# Side-chain replacements in a minibinder against an FLI1-like protein

The target was Friend leukemia integration 1 transcription factor-like, from Amniota.

Target sequence: MTYNSYMDEKNGPPPPNMTTNERRVIVPADPTLWTQEHVRQWLEWAIKEYGLMEIDTSFFQNMDGKELCKMNKDDFLRGTSLYNTEVLLSHLSYLRESK

Starting binder sequence: SSFVKELKEILKEFIKKEKEYKKKMKDYYKSKEYKKNQKQAKKFAKRLAKRVESEEGQKFILKFLKLAVKKGHYIFLGYVLNALKKELKIEIEN

Predicted complex (target, then binder):
């Protein structure tokens, strides 16, 4: 079980982008360790935070962090637009490379 | 300020890369899908602009945008940087 990444320095990068929505999402700092539920929570948070529209959430429904982080831009485009893909990939890259 | 100077450097690099990308992606930039994103990007830029008020937010913005330029996420960056310039009243010589 992982703690809130901003409240537990050992689990967390600095997640101001994950805490600005008046709600906090608690996920492992390393996205490759995310469970399916973490991915779902992250996606719901990202949709609200970035104002993303037209995302096929069923595309991501049974995906864990290991599978999510293996996806390239073309893979994401099967579930959403180019703009949304770039937003989501930018956030994932930040989380993976901020260590 | 150091933040504005670093942001201007990111913007200059982005403008060069975006120019070439627009040639490659000409049809996308004229598309209905591209035009849909303005509302989304304005919302995100406003949230980013609020983060400028803290040193932690400034560091996040610079690192996040530098990574996005490095990764070639030019559609997202084009909207966000344009809106962010307006929110912060930053001018860049073109």
């Amino acid at each position: 079980m992982t703690y809130n990444s901003y409240m537990d320095e050992k689990n967390g990068p600095p997640p101001p982008n994950m805490t600005t929505n008046e709600r906090r999402v608690i996920v492992p700092a390393d996205p490759t360790l995310w469970t399916q539920e973490h991915v779902r929570q992250w996606l719901e948070w990202a949709i609200k935070e970035y104002g993303l529209m037209e995302i096929d959430t069923s595309f991501f429904q049974n995906m864990d962090g290991k599978e999510l982080c293996k996806m390239n831009k073309d893979d994401f485009l099967r579930g959403t637009s180019l703009y949304n893909t770039e937003v989501l990939l930018s956030h994932l890259s930040y989380l993976r490379e901020s260590k | 300020s150091s933040f504005v100077k670093e942001l201007k450097e990111i913007l200059k690099e982005f403008i060069k890369k975006e120019k070439e990308y627009k040639k490659k992606m000409k049809d996308y930039y004229k598309s209905k899908e591209y035009k849909k994103n303005q509302k989304q990007a304005k919302k995100f830029a406003k949230r980013l602009a609020k983060r400028v008020e803290s040193e932690e937010g400034q560091k996040f913005i610079l690192k996040f945008l530098k990574l996005a330029v490095k990764k070639g996420h030019y559609i997202f960056l084009g909207y966000v940087l344009n809106a962010l310039k307006k929110e912060l009243k930053i001018e860049i010589e073109n």

All structures and outcomes here were computed, and none was measured experimentally.

## 1. F64V

F64V sharply lowered predicted binding relative to the reference, the best design so far and initially the starting binder. Phe64, in binder helix 3, had packed against target Ser90, His91 and Tyr94. Valine reached only Tyr94, probably being too short to span that surface.

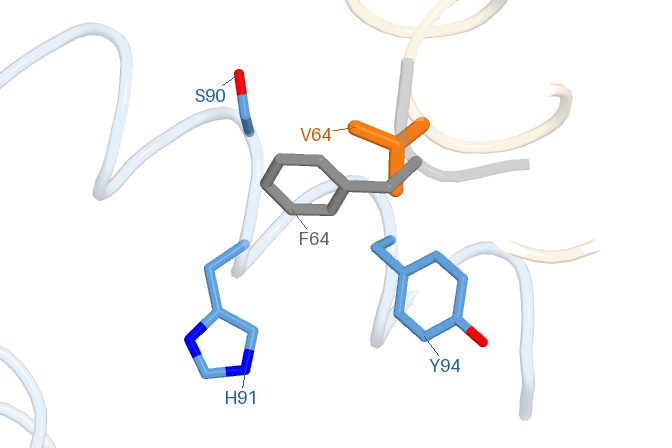
F64V near target Ser90, His91 and Tyr94, with the old side chain gray, the new one orange and target residues blue. Throughout, dashed lines are the polar contacts of just the one model drawn; a bond that most other predictions lack is treated as absent in the text.

## 2. H73F+I75L

The H73F+I75L mutant looked like a weaker binder than the reference in the prediction. Binder loop residue 73 still touched target Glu86, Leu89 and Ser90, although phenylalanine lacks histidine's polar nitrogens. In helix 4, Leu75 kept isoleucine's backbone hydrogen bond to target Glu86 but stopped packing against that residue. Either replacement could have been responsible.

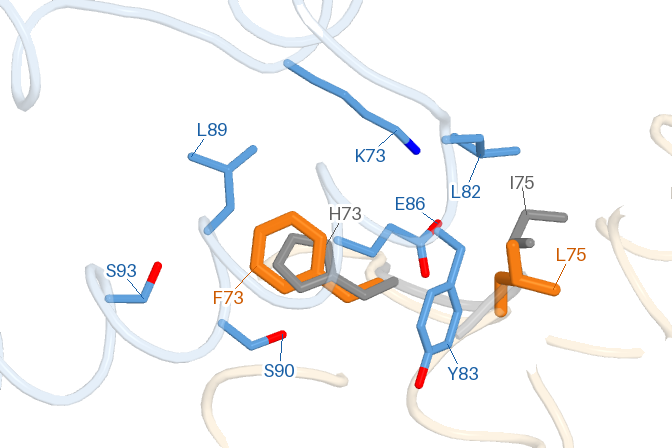
H73F+I75L near target Leu82, Tyr83, Glu86, Leu89 and Ser90.

## 3. H73W

What H73W did to predicted binding was reduce it greatly. Binder His73 had rested on target Glu86, Leu89 and Ser90, but the mutant could not be placed reliably. The larger indole may not have fitted, though no dependable contacts were available to confirm this.

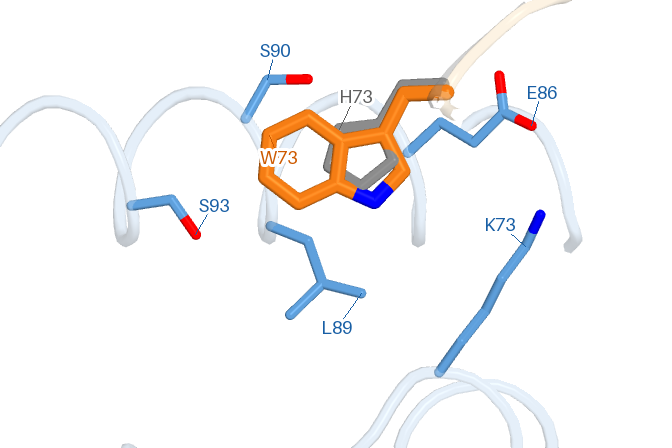
H73W near target Glu86, Leu89 and Ser90.

## 4. E33T+F64W

With E33T+F64W built in, the target was expected to find the binder a much looser partner. Thr33, in a binder loop, lost glutamate's hydrogen bond to the target Leu82 backbone. Binder Trp64 kept phenylalanine's partners, adding target Tyr50 and a hydrogen bond to the Ser90 backbone. Those extra contacts did not rescue the pair, whose separate effects remained unknown.

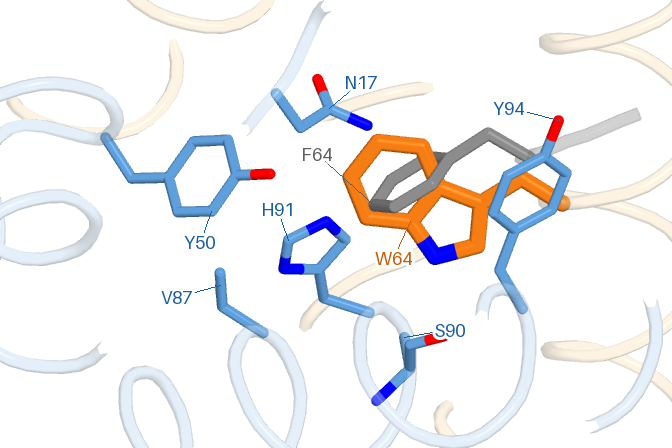
F64W near target Tyr50, Ser90, His91 and Tyr94.

## 5. F60D+F64R

Following F60D+F64R, the modelled complex was far less stable. In binder helix 3, Asp60 hydrogen-bonded to target Tyr94 but lost phenylalanine's contact with Asn17, while Arg64 touched only Tyr94. Exchanging two rings for charged groups probably removed useful nonpolar packing.

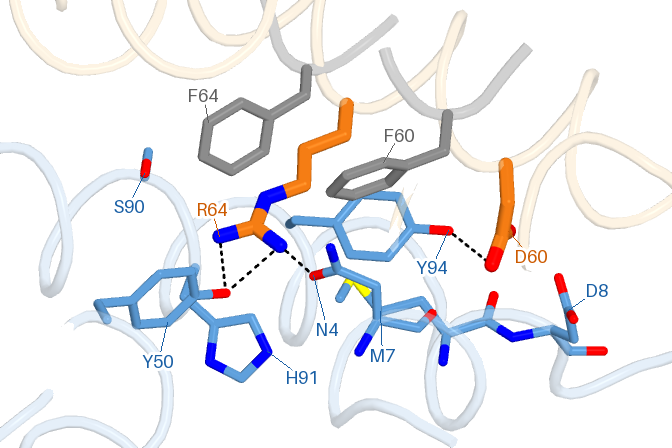
F60D+F64R near target Ser90, His91 and Tyr94.

## 6. K36D

Taken on its own, K36D appeared to disfavor predicted binding. Binder loop residue Lys36 had formed a salt bridge with target Glu54, whereas aspartate found no lasting partner. The charge reversal likely removed an attraction and may have added repulsion.

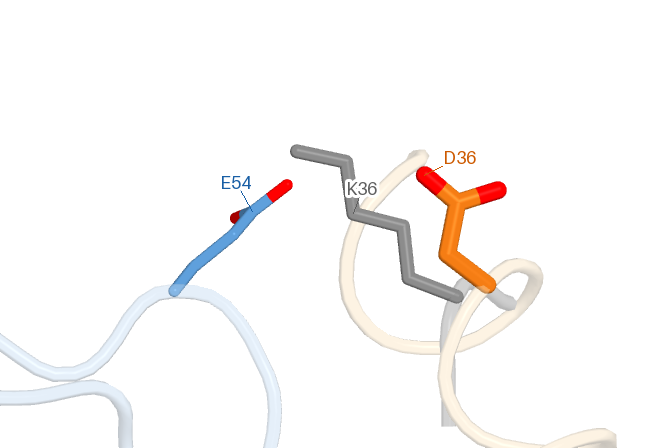
K36D near target Glu54.

## 7. R47Q+F76V

Predicted binding dropped steeply with R47Q+F76V. Arg47, in binder helix 2, had held target Glu49 through a salt bridge and a hydrogen bond to its backbone; neutral glutamine only grazed it. In helix 4, Val76 retained target Tyr83, Glu86 and Val87 but fell short of Ser90. Both losses could have contributed.

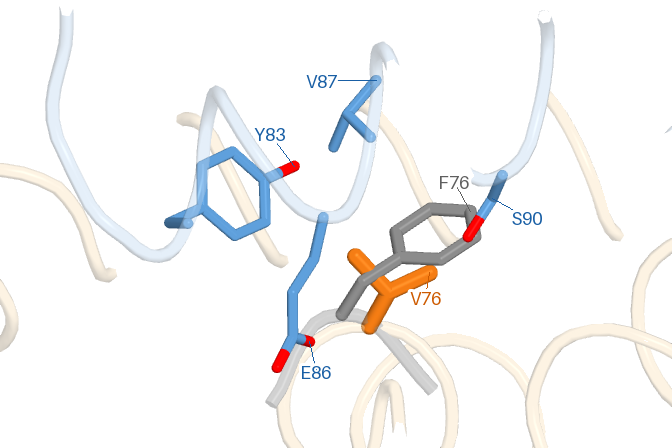
F76V near target Tyr83, Glu86, Val87 and Ser90.

## 8. L67F

The L67F mutant came out as a poorer predicted binder than the reference. Leucine and phenylalanine at this helix 3 position both packed against target Tyr94 and Glu97, so the contacts did not explain the decline.

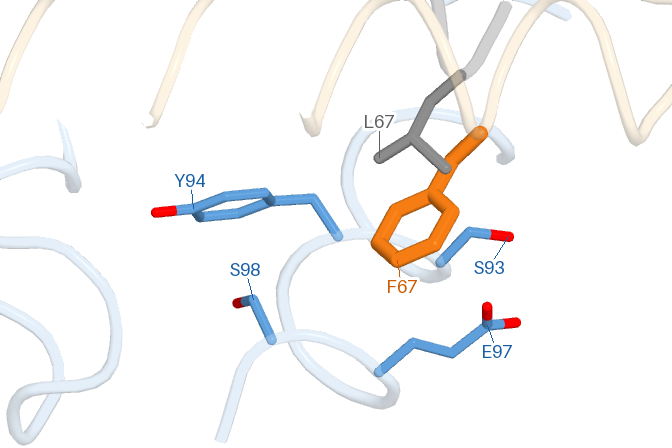
L67F near target Tyr94 and Glu97.

## 9. F64M

The computed effect of F64M was to reduce binding. Methionine preserved contact with target Ser90, His91 and Tyr94, perhaps explaining why it cost less than valine. A flexible chain nevertheless seemed an imperfect substitute for a flat ring, and binder Phe76 lost contact with target Tyr83.

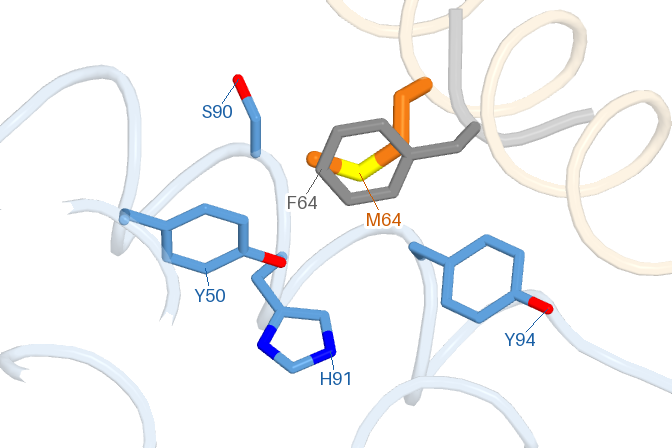
F64M near target Ser90, His91 and Tyr94.

## 10. F60A

Given F60A, the binder was predicted to remain an essentially unchanged partner, and the reference was kept. Alanine gave up the ring's packing against target Asn17 and only brushed Pro14 and Tyr94. New contacts from binder Leu48 to target Pro14, and from binder Arg51 to Pro13 and Pro14, may have compensated.

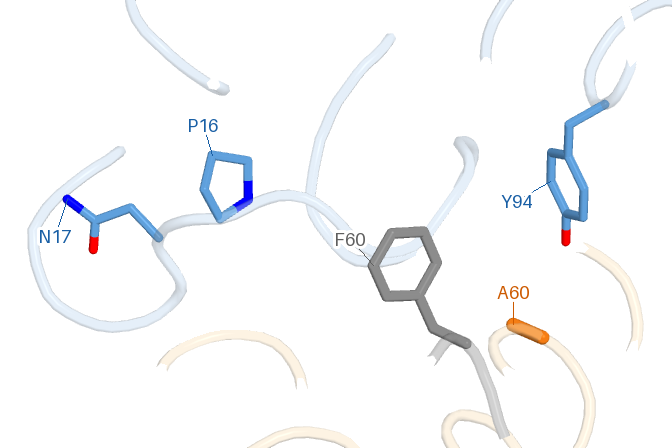
F60A near target Pro16, Asn17 and Tyr94.

## 11. F64H

After F64H, the complex was predicted to be much less stable. Histidine touched target Ser90 but lost His91 and Tyr94. Aromaticity alone seemed insufficient at binder position 64, where phenylalanine offered a larger, less polar ring.

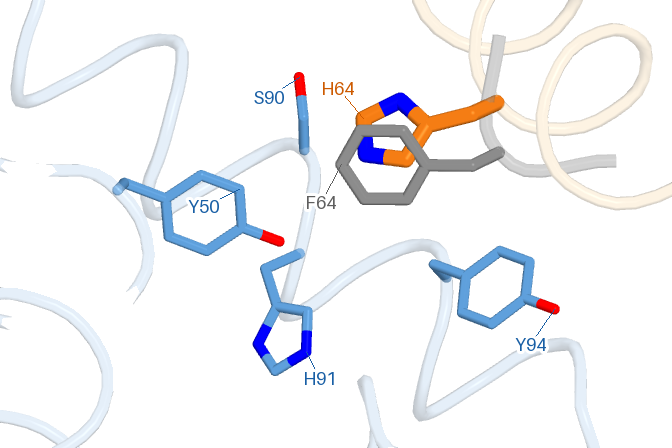
F64H near target Ser90, His91 and Tyr94.

## 12. F44I

By itself, F44I strongly disfavored binding in the model. This helix 2 position still touched target Tyr50, but binder Gln40 lost target Met53, and binder Arg51 lost its salt bridge to target Glu49. A branched side chain may have supported this region less well than a ring.

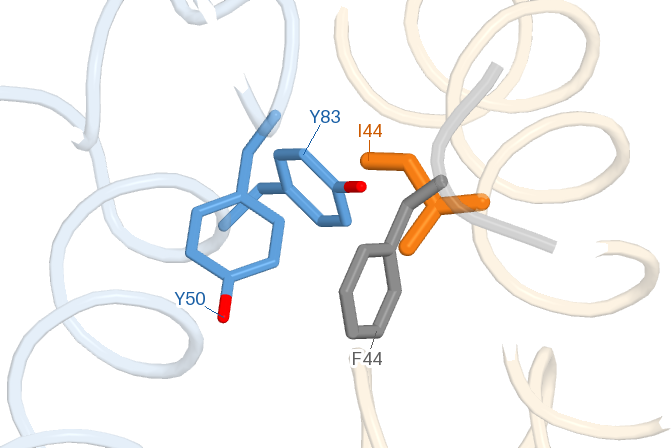
F44I near target Tyr50 and Tyr83.

## 13. A41R+K63A

Predicted binding went up with A41R+K63A, and this mutant became the reference. Arg41 in binder helix 2 still packed against target Tyr83, and Ala63 in helix 3 against Tyr94. Binder Asn37 moved from target Tyr83 to Met53, and binder Phe44 gained target Glu49. Arginine may have covered Tyr83 better than alanine, but the gain could not be assigned to either replacement.

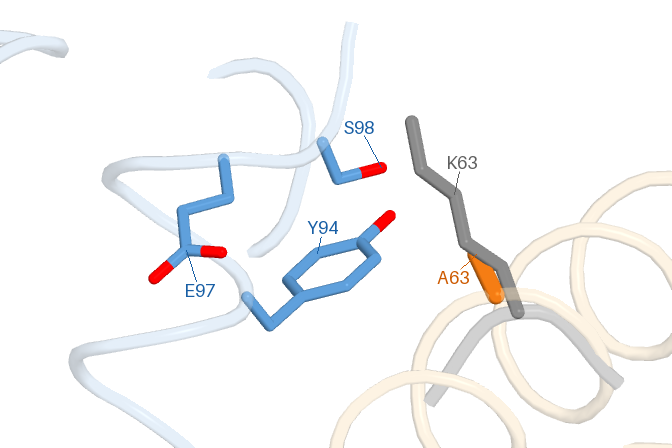
K63A near target Tyr94, Glu97 and Ser98.

## 14. F44Y

The F44Y mutant looked like a better binder than the new reference in the prediction, and replaced it, carrying A41R+K63A along. Tyrosine stayed against target Glu49 and Tyr50, gave up Gly51 and hydrogen-bonded to His91. The added hydroxyl probably supplied a polar anchor while preserving ring packing. Binder Gly72 also gained a backbone hydrogen bond to target Lys73.

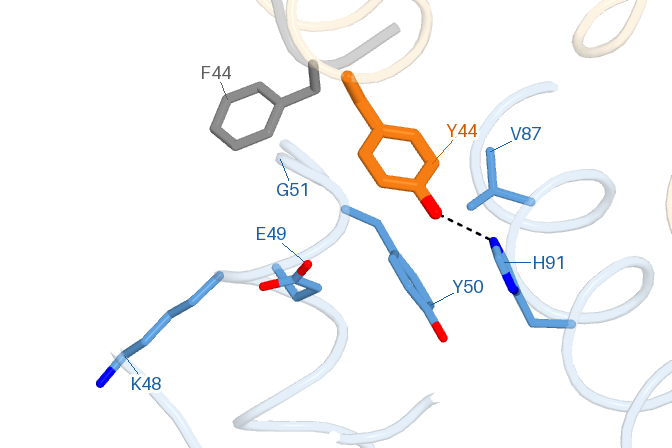
F44Y near target Glu49, Tyr50, Gly51 and His91.

## 15. Y21E+H73L

What Y21E+H73L did to modelled binding was weaken it severely. Tyr21, in binder helix 1, had lightly touched target Leu82 and Glu86; glutamate made no persistent contact. Binder Leu73 kept histidine's packing partners but could not make the hydrogen bond to target Ser90 present in this reference. The binder also shifted, breaking the bond from its Tyr44 to target His91, so the cause was not isolated.

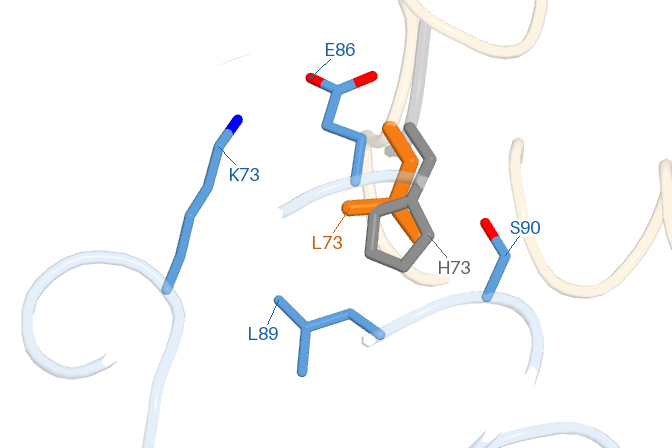
H73L near target Glu86, Leu89 and Ser90.

## 16. I75R

With I75R introduced, the target was predicted to hold the binder far more loosely. Arginine gained a salt bridge to target Glu86, but lost isoleucine's packing against Tyr83 and approached the similarly charged target Lys73. Binder Tyr28 also lost target Leu82. Repulsion and poorer packing apparently outweighed the new ion pair.

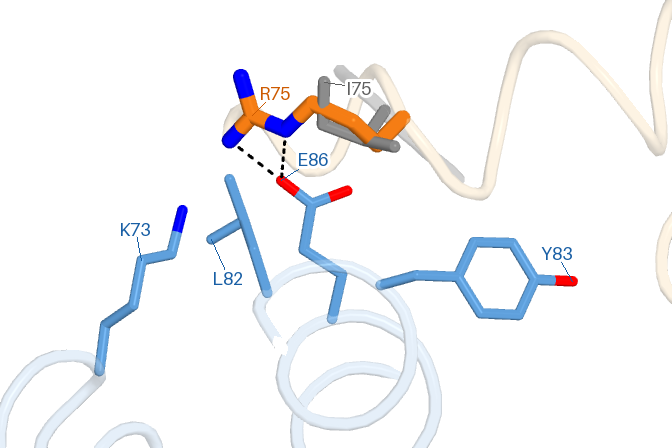
I75R near target Lys73, Leu82, Tyr83 and Glu86.

## 17. Y21D+Y44R

Following Y21D+Y44R, computed stability of the complex fell sharply. The replacements removed binder Tyr21, near target Leu82 and Glu86, and binder Tyr44, which had engaged target Glu49, Tyr50 and His91. No trustworthy binding arrangement emerged, so losing the ring at position 44 was only a plausible explanation.

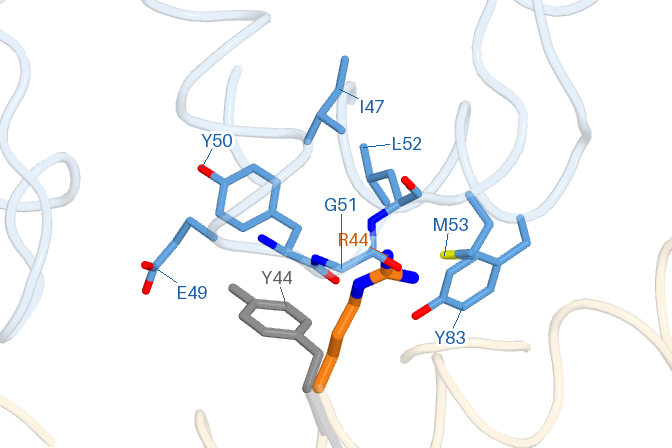
Y44R, overlaid on the earlier design's pose, near target Glu49, Tyr50 and Gly51.

## 18. R41A+Y44F

Taken together, R41A+Y44F appeared to disfavor predicted binding strongly. Binder Ala41 still touched target Tyr83, while binder Phe44 packed against target Tyr50 and Val87, without the Glu49 contact or His91 hydrogen bond. These reversions left only K63A, suggesting that it could not sustain the accumulated gain alone.

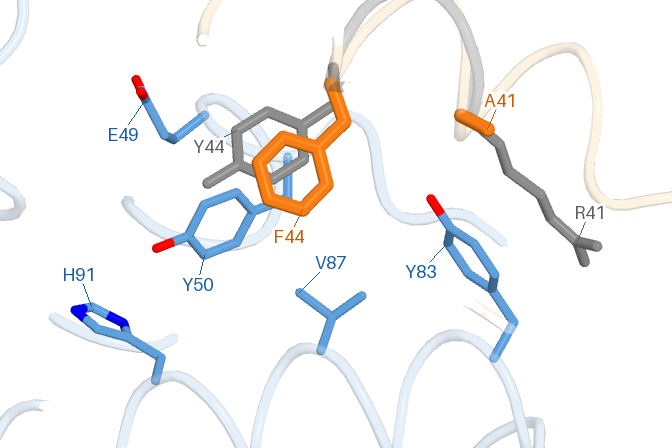
R41A+Y44F near target Glu49, Tyr50, Tyr83, Val87 and His91.

## What the predictions favored

The best design was mutant 14, carrying A41R+F44Y+K63A, and it was predicted to bind far better than the starting binder.

Final binder sequence: SSFVKELKEILKEFIKKEKEYKKKMKDYYKSKEYKKNQKQRKKYAKRLAKRVESEEGQKFILAFLKLAVKKGHYIFLGYVLNALKKELKIEIEN

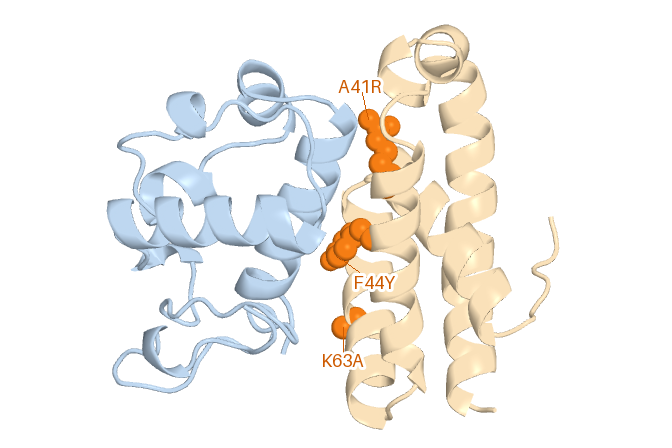
The whole final complex, with the target pale blue, the binder pale orange and side chains differing from the start as orange spheres.

The predictions favored aromatic residues at two binder positions: phenylalanine at 64, spanning target Ser90, His91 and Tyr94, and tyrosine at 44, packing against target Tyr50 and hydrogen-bonding to His91. Binder His73, Ile75 and Phe76 covered the target surface from Leu82 to Ser90, with the backbone of binder residues 74 to 76 hydrogen-bonded to target Glu86. A small polar ring seemed to suit position 73, and nonpolar side chains 75 and 76, although the evidence for 76 came only from a paired replacement.

Binder Lys36 was favored opposite target Glu54, and leucine over phenylalanine at binder position 67. Binder Arg47 and Lys71 formed salt bridges with target Glu49 and Glu97, though neither was tested alone. Arg41 and Ala63 were favored as a pair, and position 60 tolerated alanine.

The changes to avoid, on these predictions, were smaller, flexible or polar substitutes for binder Phe64, loss of the ring at 44, tryptophan at 73, a negative charge at 36, and arginine at 75 beside target Lys73.